# Substitutions in a nanobody directed at a bacterial response regulator

A phenylalanine on a β-strand, flanked by helices that carry both aliphatic and charged side chains, was the most distinctive residue of the site studied here. It belonged to a two-component system response regulator from a candidate phylum of bacteria, possibly represented by only one domain. The binder was a nanobody of 122 residues. All structures and binding effects described below were computed, and none was measured.

Target sequence: MLEVLVVDDEKDICWALQIGLKDEGVHITHVYRGEDAMRQVQGRRFDAAIIDVKLPGMSGIEVSHVIRRLVPRLPILMISGYHYEEDQPIVEGIRRGDFQGFISKPFELHHVTTLLKRAIREGV

Starting nanobody: QVQLVESGGGLVQAGGSLRLSCAASGRTLDDYLVGWFRQAPGKERDIVAAIQVLIGSTYYADSVKGRFTISRDNAKNTVYLQMNSLKPEDTAVYYCNATETFKRGGERSESWGQGTQVTVSS

This is the structural model for those sequences.
Amino acid sequence: MLEVLVVDDEKDICWALQIGLKDEGVHITHVYRGEDAMRQVQGRRFDAAIIDVKLPGMSGIEVSHVIRRLVPRLPILMISGYHYEEDQPIVEGIRRGDFQGFISKPFELHHVTTLLKRAIREGV
Amino acid sequence: QVQLVESGGGLVQAGGSLRLSCAASGRTLDDYLVGWFRQAPGKERDIVAAIQVLIGSTYYADSVKGRFTISRDNAKNTVYLQMNSLKPEDTAVYYCNATETFKRGGERSESWGQGTQVTVSS
């Protein structure tokens, strides 16, 4: 059973991921804010994290940078929307190695599972 | 480790179209983020568009959204940039970059092509 942290302030996204990934041997822990995500990764072990770019308070890009320093080998994937102003540093975040990929909303669940399993298998 | 060759640049009138190709050899692009960057004279190299080849997720700079489309042909191990509605401001050398997104027992690899000139005349 893989343990995945999901950081997204949209309840519908978290429900879609919980339902869609349940049959893939994935258990989801969901938080709404970057501060809570940082606490979670320090309190317990995860196999990966999925982080929305747009979050209340800190951006998901900033959260990914902090979590990379806290848990250097944690695979991280970003979820981005169509027209978020914070989306523009996604390419640089991948090039720095803060996260290993991105998924655009709306997303297909099989793209999430494909990228997630590849990131966990290959590592950081 | 992956070798990149750009092609498809040239001179075109404003409002015209060009398609750039970034052909890769040595390794498949499946585990790469492939990006197109451009550099105008006296300016820094700026991101234009990128694709995460494994699942086809794309990114576009605001200045090109709706005009440019990045795509892949996995059988040819090639990434394309379709550039429509070209403006004089799009004049630059365009570079292809491939950055390994998944670590393989060491450091991530990054490769650049040699660049291809795009010139848009008024």
């Amino acid at each position: 059973m893989l343990e995945v942290l999901v950081v997204d302030d949209e309840k519908d996204i978290c429900w879609a991921l919980q339902i869609g990934l349940k049959d893939e041997g994935v258990h989801i822990t969901h938080v709404y804010r970057g501060e809570d995500a940082m606490r979670q990764v320090q309190g317990r072990r995860f196999d990966a994290a999925i982080i929305d770019v747009k979050l209340p308070g800190m951006s998901g890009i900033e959260v990914s940078h902090v979590i990379r320093r806290l848990v250097p080998r944690l695979p991280i994937l970003m979820i981005s929307g169509y027209h978020y102003e914070e989306d523009q540093p996604i390419v640089e975040g991948i090039r720095r190695g803060d996260f290993q990929g991105f998924i655009s909303k709306p997303f297909e669940l099989h793209h999430v599972t494909t990228l997630l399993k590849r990131a966990i298998r290959e590592g950081v | 480790q992956v070798q990149l060759v750009e092609s498809g640049g040239g001179l075109v009138q404003a409002g015209g179209s060009l398609r750039l190709s970034c052909a890769a050899s040595g390794r498949t692009l499946d585990d790469y983020l492939v990006g197109w960057f451009r550099q105008a004279p006296g300016k820094e190299r700026d991101i234009v568009a990128a694709i995460q080849v494994l699942i086809g997720s794309t990114y576009y700079a605001d200045s090109v959204k709706g005009r440019f489309t990045i795509s892949r042909d996995n059988a040819k191990n090639t990434v394309y940039l379709q550039m429509n509605s070209l403006k004089p401001e799009d004049t630059a050398v365009y570079y292809c970059n491939a950055t390994e997104t998944f670590k393989r027992g060491g450091e991530r690899s990054e490769s650049w092509g040699q660049g291809t000139q795009v010139t848009v005349s008024s």

Residues are numbered sequentially along each chain, without an antibody numbering scheme. In the starting model, the binder's CDR2 lay against that phenylalanine, target Phe102, while CDR1 and CDR3 reached the neighbouring helices. Each step was made on the best design so far, called the baseline, and compared with it.

## Step 1: Ser57Arg, Thr58Ser and Tyr59Ile

With these three CDR2 substitutions, the modelled interaction became stronger. Binder Ser57 had touched target Phe102 and hydrogen-bonded to its backbone; arginine gave up the bond but extended to target Ser104. Position 58 was marginal to the interface as either threonine or serine. At position 59, isoleucine kept the tyrosine's contacts with target Val91 and Phe102 and exchanged Gln88 for Asp87 and Ile90. Binder Lys65 also gained a salt bridge to target Asp87.

An aliphatic side chain plausibly suited this largely hydrophobic patch, although no single substitution could be credited. All three entered the baseline.

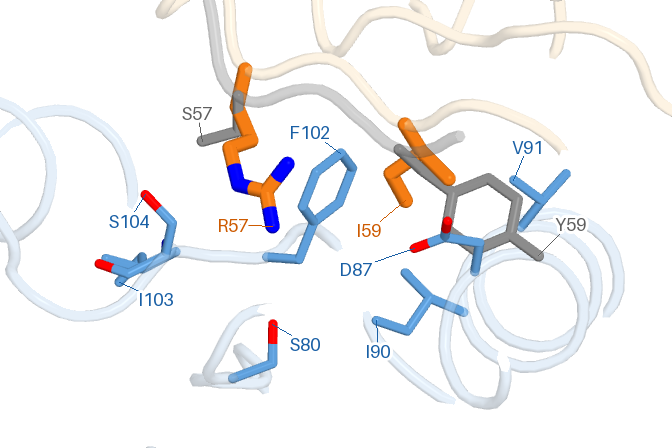
Tyr59Ile and Ser57Arg near target Asp87, Ile90, Val91, Phe102 and Ser104, with old side chains in gray, new ones in orange and target residues in blue. The close-ups each come from a single predicted structure, whose polar contacts are dashed; a bond that most other predictions lack is treated as absent in the text.

## Step 2: Gln52Leu

The Gln52Leu variant, altered in CDR2, scored below the baseline. Leucine rested against target Phe102 and Leu115, just as glutamine had, while the binder's more distant Asp62 and Lys65 lost contact with target Tyr84. The local contacts did not explain the result. One possibility was that the amide, which had bonded to the target backbone in the starting model, suited this position better than a hydrocarbon. Gln52 was retained.

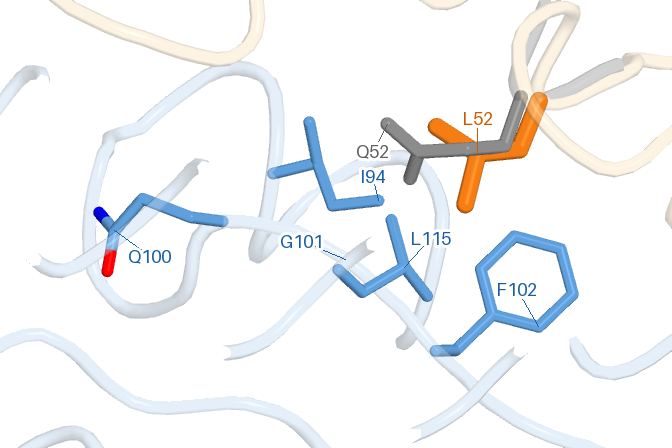
Gln52Leu beside target Gln100, Gly101, Phe102 and Leu115.

## Step 3: Asp31Tyr

In CDR1, Asp31Tyr was predicted to be very harmful. The aspartate had formed a salt bridge with target Arg118, and with tyrosine in its place the nanobody could not be positioned reliably on the target. A bulky, neutral ring cannot supply the same charge pairing, which suggested that the bridge helped to anchor the loop. The baseline was unchanged.

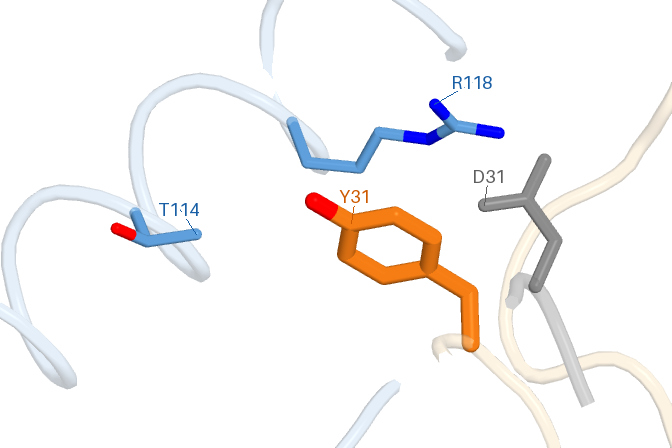
Asp31Tyr with target Thr114 and Arg118.

## Step 4: Arg57Ala

The modelled interface improved when Arg57Ala was introduced in CDR2. Arginine had touched target Phe102 and Ser104, whereas alanine reached only Phe102. Binder Lys65 also lost its contact with target Tyr84 and its salt bridge to Asp87. These losses did not account for a gain, but a methyl group may have fitted beside the ring without the cost of confining a long, charged side chain. Ala57 was carried forward.

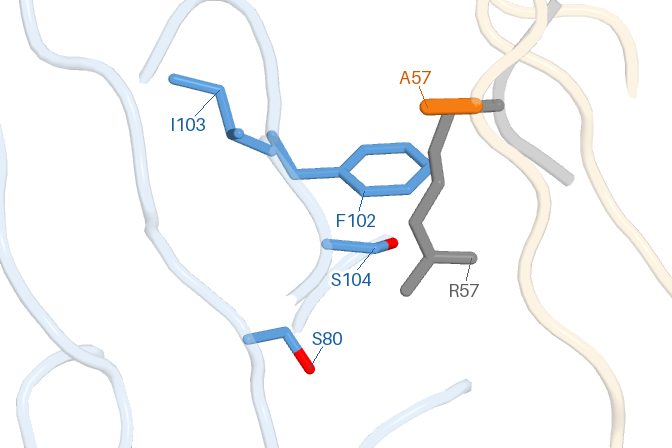
Arg57Ala next to target Phe102, Ile103 and Ser104.

## Step 5: Ile59Lys

Ile59Lys, also in CDR2, gave a design expected to be a stronger binder. Lysine preserved the isoleucine's contacts with target Asp87, Ile90, Val91 and Phe102, and added a salt bridge to Asp87 and a hydrogen bond to Ser80. The backbone of binder Tyr60 gained a hydrogen bond to target Asp87 as well.

Lysine appeared to meet both needs of this patch: its methylene groups could lie along the hydrophobic residues while its amino group reached polar partners at the edge. This variant became the baseline.

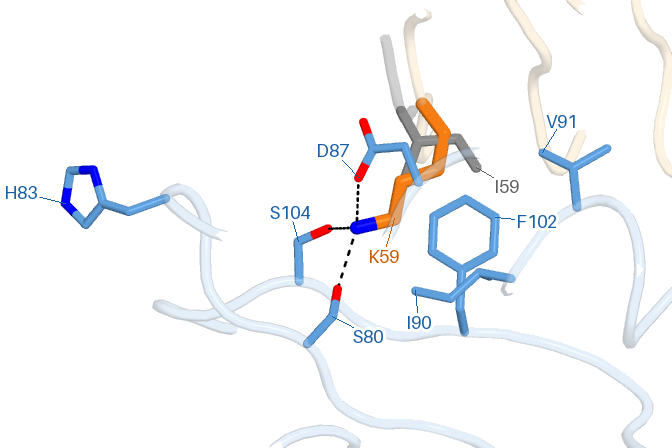
Ile59Lys among target Ser80, Asp87, Ile90, Val91 and Phe102.

## Step 6: Glu110Tyr

The modelled interaction became much weaker with Glu110Tyr in CDR3. Glutamate had formed a salt bridge with target Arg95, and the tyrosine variant yielded no dependable binding geometry. As at binder position 31, an aromatic ring seemed a poor replacement for a carboxylate facing an arginine. Glu110 was kept.

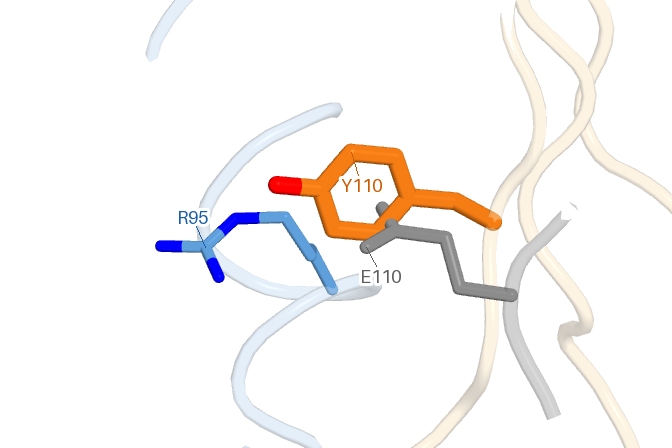
Glu110Tyr opposite target Arg95.

## Step 7: Asp31Tyr, Ala50Leu and Arg108Leu

This combination, with one substitution in each CDR, scored far below the baseline. Binder Asp31 had paired with target Arg118, Ala50 had touched Val91, and Arg108 had hydrogen-bonded to the backbone of Ile94 and Arg95. The nanobody now adopted a different pose, in which none of the new residues made a persistent contact with the target. Asp31Tyr had already been damaging alone, so the contribution of the leucines could not be judged. The set was discarded.

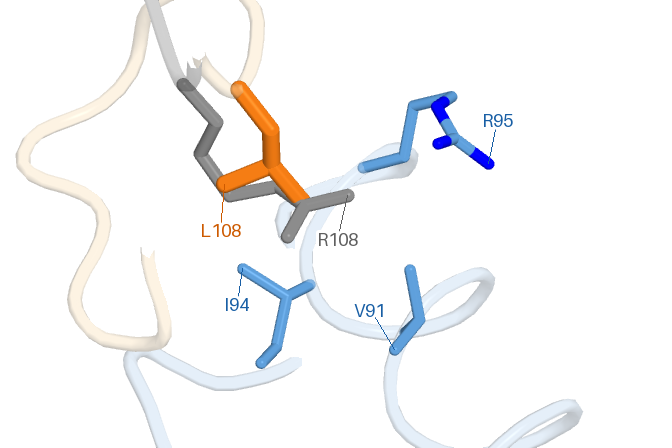
Arg108Leu with target Val91, Ile94 and Arg95, the old binder superposed on the new pose.

## Step 8: Gln52Glu, Leu54Met and Arg108His

A much weaker binder was expected from these two CDR2 substitutions and one in CDR3. In the current baseline, binder Gln52 lay against target Gly101, Phe102 and Leu115 and hydrogen-bonded to the Phe102 backbone. Binder Leu54 touched target Thr114 and Arg118, and Arg108 made its backbone bonds.

The variant's placement was too uncertain for new contacts to be assigned. Glutamate lacks the amide's hydrogen-bond donor and histidine lacks arginine's reach, but neither effect could be separated from that of the methionine. None of the three was adopted.

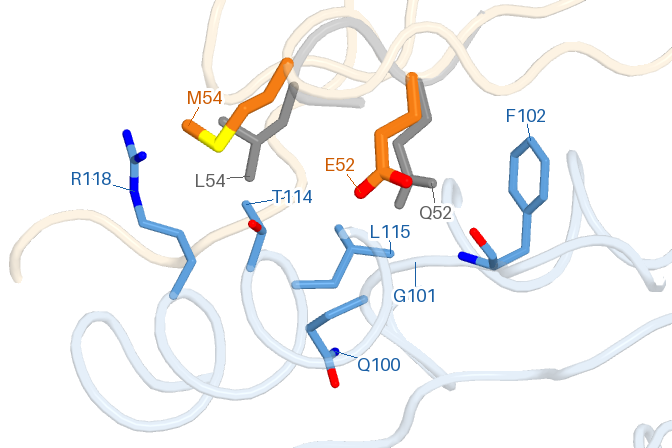
Gln52Glu and Leu54Met near target Gly101, Phe102, Thr114, Leu115 and Arg118, the variant superposed on the earlier design's pose.

## Step 9: Gln52Trp

The modelled interface deteriorated sharply with Gln52Trp in CDR2. Tryptophan still touched target Phe102 and Leu115, but the contact with Gly101 and the hydrogen bond to the Phe102 backbone were gone. Nearby, binder Leu54 lost target Thr114. Together with the leucine result, this suggested that the position favoured a slender polar side chain over added hydrophobic surface. Glutamine remained in place.

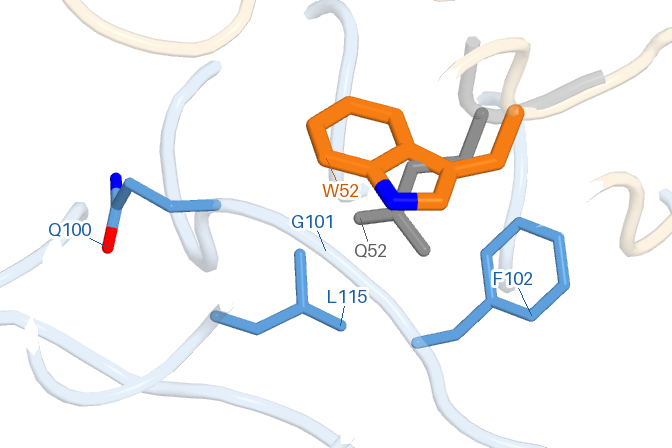
Gln52Trp beside target Gln100, Gly101, Phe102 and Leu115.

## Step 10: Ala50Val, Lys59Ser and Thr99Leu

Taken together, Ala50Val and Lys59Ser in CDR2 and Thr99Leu in CDR3 were predicted to be highly harmful. Valine added target Phe102 to the alanine's contact with Val91, and leucine added Ile94 to the threonine's contact with Arg95. Serine, however, merely touched target Asp87, losing the lysine's salt bridge, its bond to Ser80 and its hydrophobic contacts.

Elsewhere, binder Leu33 and Ile55 gained contacts, and Ala61 replaced Tyr60 in bonding to target Asp87, but binder Phe37 lost its contact with target Arg95 and Arg108 lost its bond to that residue. Given step 5, removal of the lysine was a likely cause, though it was not isolated. The baseline stood.

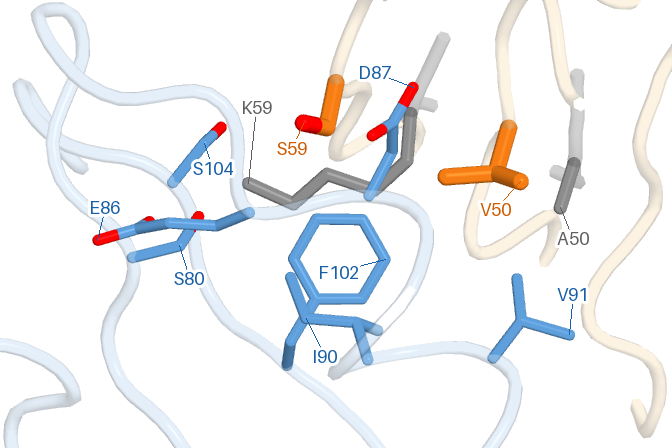
Lys59Ser and Ala50Val among target Ser80, Asp87, Ile90, Val91 and Phe102.

## Step 11: Asp31Met, Ala57Tyr and Arg108Tyr

These substitutions, spread over the three CDRs, made the modelled interaction far weaker. No trustworthy pose emerged to compare with the baseline. Methionine could not reproduce the salt bridge to target Arg118, and tyrosine at 108 removed the arginine that had bonded to the backbone of target Ile94 and Arg95. The other tyrosine put a large ring where alanine had sufficed against target Phe102. Any of these could have contributed, and all were set aside.

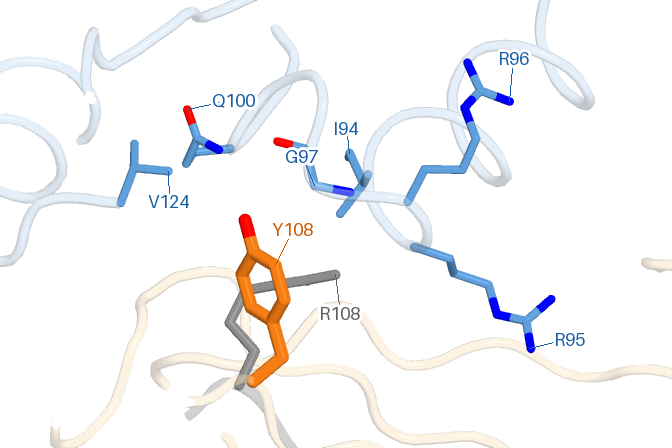
Arg108Tyr near target Ile94, Arg95, Arg96 and Gly97, the variant superposed on the earlier design's pose.

## Step 12: Gln52Phe, Ile55Pro and Ala57Asn

With this CDR2 set, the design scored far below the baseline. Phenylalanine kept the glutamine's contacts with target Gly101, Phe102 and Leu115, but not its hydrogen bond. Proline made no lasting contact where isoleucine had met target His111 and Leu115. Asparagine retained the alanine's contact with target Phe102 and added a bond to its backbone.

Binder Leu54 also lost target Thr114 and Arg118, and binder Thr101 lost Ile94. The tip of CDR2 thus appeared to disengage from the helix, perhaps because proline constrained the loop, and the new hydrogen bond did not compensate. The variant was not pursued.

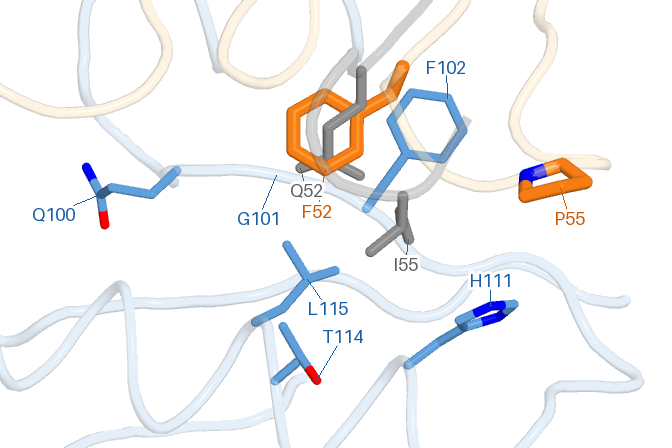
Gln52Phe and Ile55Pro with target Gly101, Phe102, His111, Thr114 and Leu115.

## Step 13: Arg108Glu

On its own, Arg108Glu in CDR3 was expected to give a much weaker binder. Arginine had bonded to the backbone of target Ile94 and Arg95, and the glutamate variant could not be placed with confidence. Backbone carbonyls near the end of a helix favour donors and positive charge, and glutamate offers neither. This was consistent with the poor predictions for the combinations containing leucine, histidine or tyrosine here. Arg108 was retained.

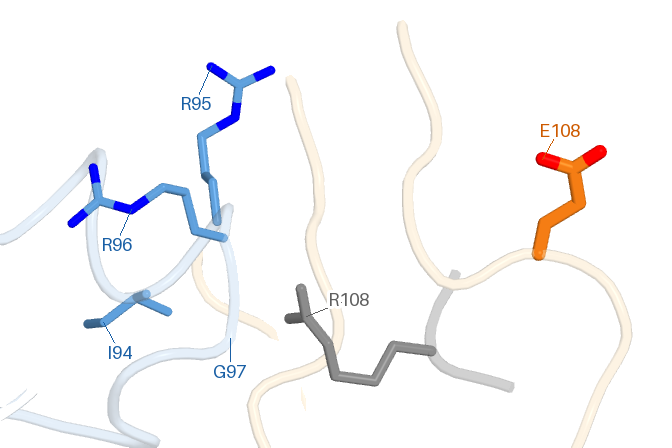
Arg108Glu near target Ile94, Arg95, Arg96 and Gly97, the variant superposed on the earlier design's pose.

## Step 14: Leu33Glu, Thr101Leu and Gly105Asp

The modelled interface deteriorated greatly with Leu33Glu in CDR1 and Thr101Leu and Gly105Asp in CDR3. Binder Leu33 had covered target Val91 and Ile94, whereas glutamate reached only Ile94. Binder Thr101 had rested against target Ile94, but leucine only grazed it and Gln100. Aspartate lost the glycine's faint contact with target Val124, and binder Arg104 no longer lay against target Glu122. A charge on the hydrophobic helix face was a plausible liability, though it was not tested separately. The baseline was kept.

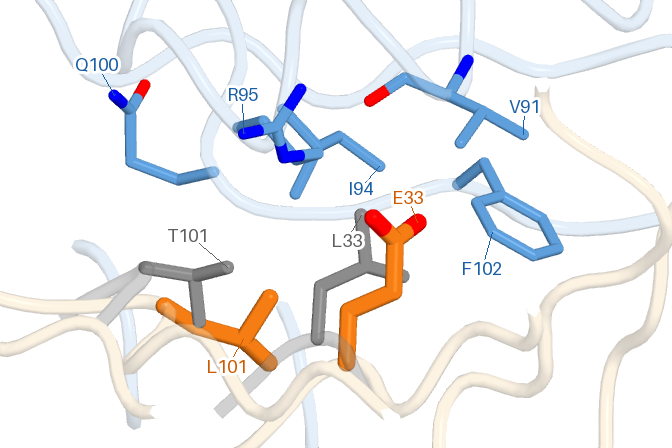
Leu33Glu and Thr101Leu near target Val91, Ile94, Arg95 and Gln100.

## Step 15: Ile55Leu

Ile55Leu in CDR2 was predicted to be harmless, scoring about level with the baseline. Leucine kept the isoleucine's contacts with target His111 and Leu115 and added Thr114, while binder Arg104 gained a hydrogen bond to the backbone of target Arg121. The helix surface seemed to accept either branched aliphatic residue. With no clear advantage, the substitution was not carried forward.

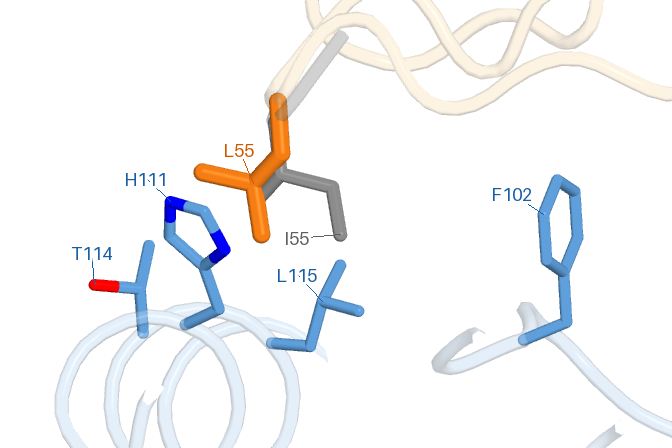
Ile55Leu against target His111, Thr114 and Leu115.

## The resulting design

The best design was the one produced in step 5, which differed from the start by Ser57Ala, Thr58Ser and Tyr59Lys. It scored far above the starting nanobody, and its interface was predicted with confidence.

Final nanobody: QVQLVESGGGLVQAGGSLRLSCAASGRTLDDYLVGWFRQAPGKERDIVAAIQVLIGASKYADSVKGRFTISRDNAKNTVYLQMNSLKPEDTAVYYCNATETFKRGGERSESWGQGTQVTVSS

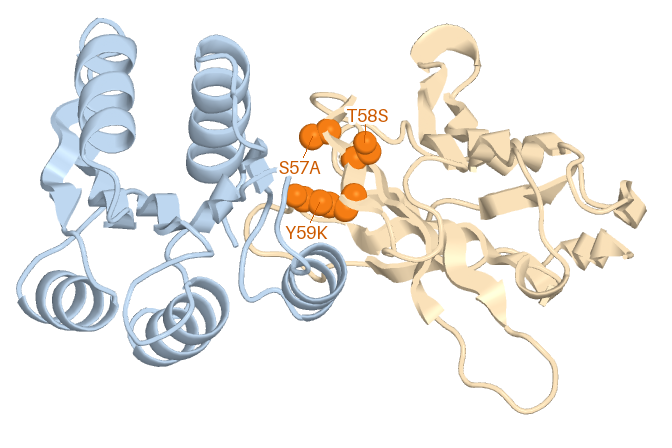
The whole final complex, with the target in pale blue, the binder in pale orange and the side chains that differ from the start as orange spheres.

## What the target wants from a binder

The predictions favoured a hydrophobic centre bordered by specific polar contacts. Around target Phe102, they preferred glutamine at binder position 52, able to bond to the backbone, and alanine over arginine at 57. Position 59 was best served by lysine, which could cross target Ile90, Val91 and Phe102 to reach Asp87 and Ser80. At the periphery, they favoured acidic residues at binder positions 31 and 110, facing target Arg118 and Arg95, and arginine at 108 for the backbone of target Ile94 and Arg95.

Aliphatic side chains appeared to suit the helix faces, with isoleucine or leucine at binder position 55 and, on less direct evidence, leucine at 33 and 54. The predictions argued against hydrophobic replacements for Gln52, tyrosine in place of either acidic residue, and charge reversal at 108. Proline at 55, serine at 59 and glutamate at 33 were also suspect, although each was seen only in combination.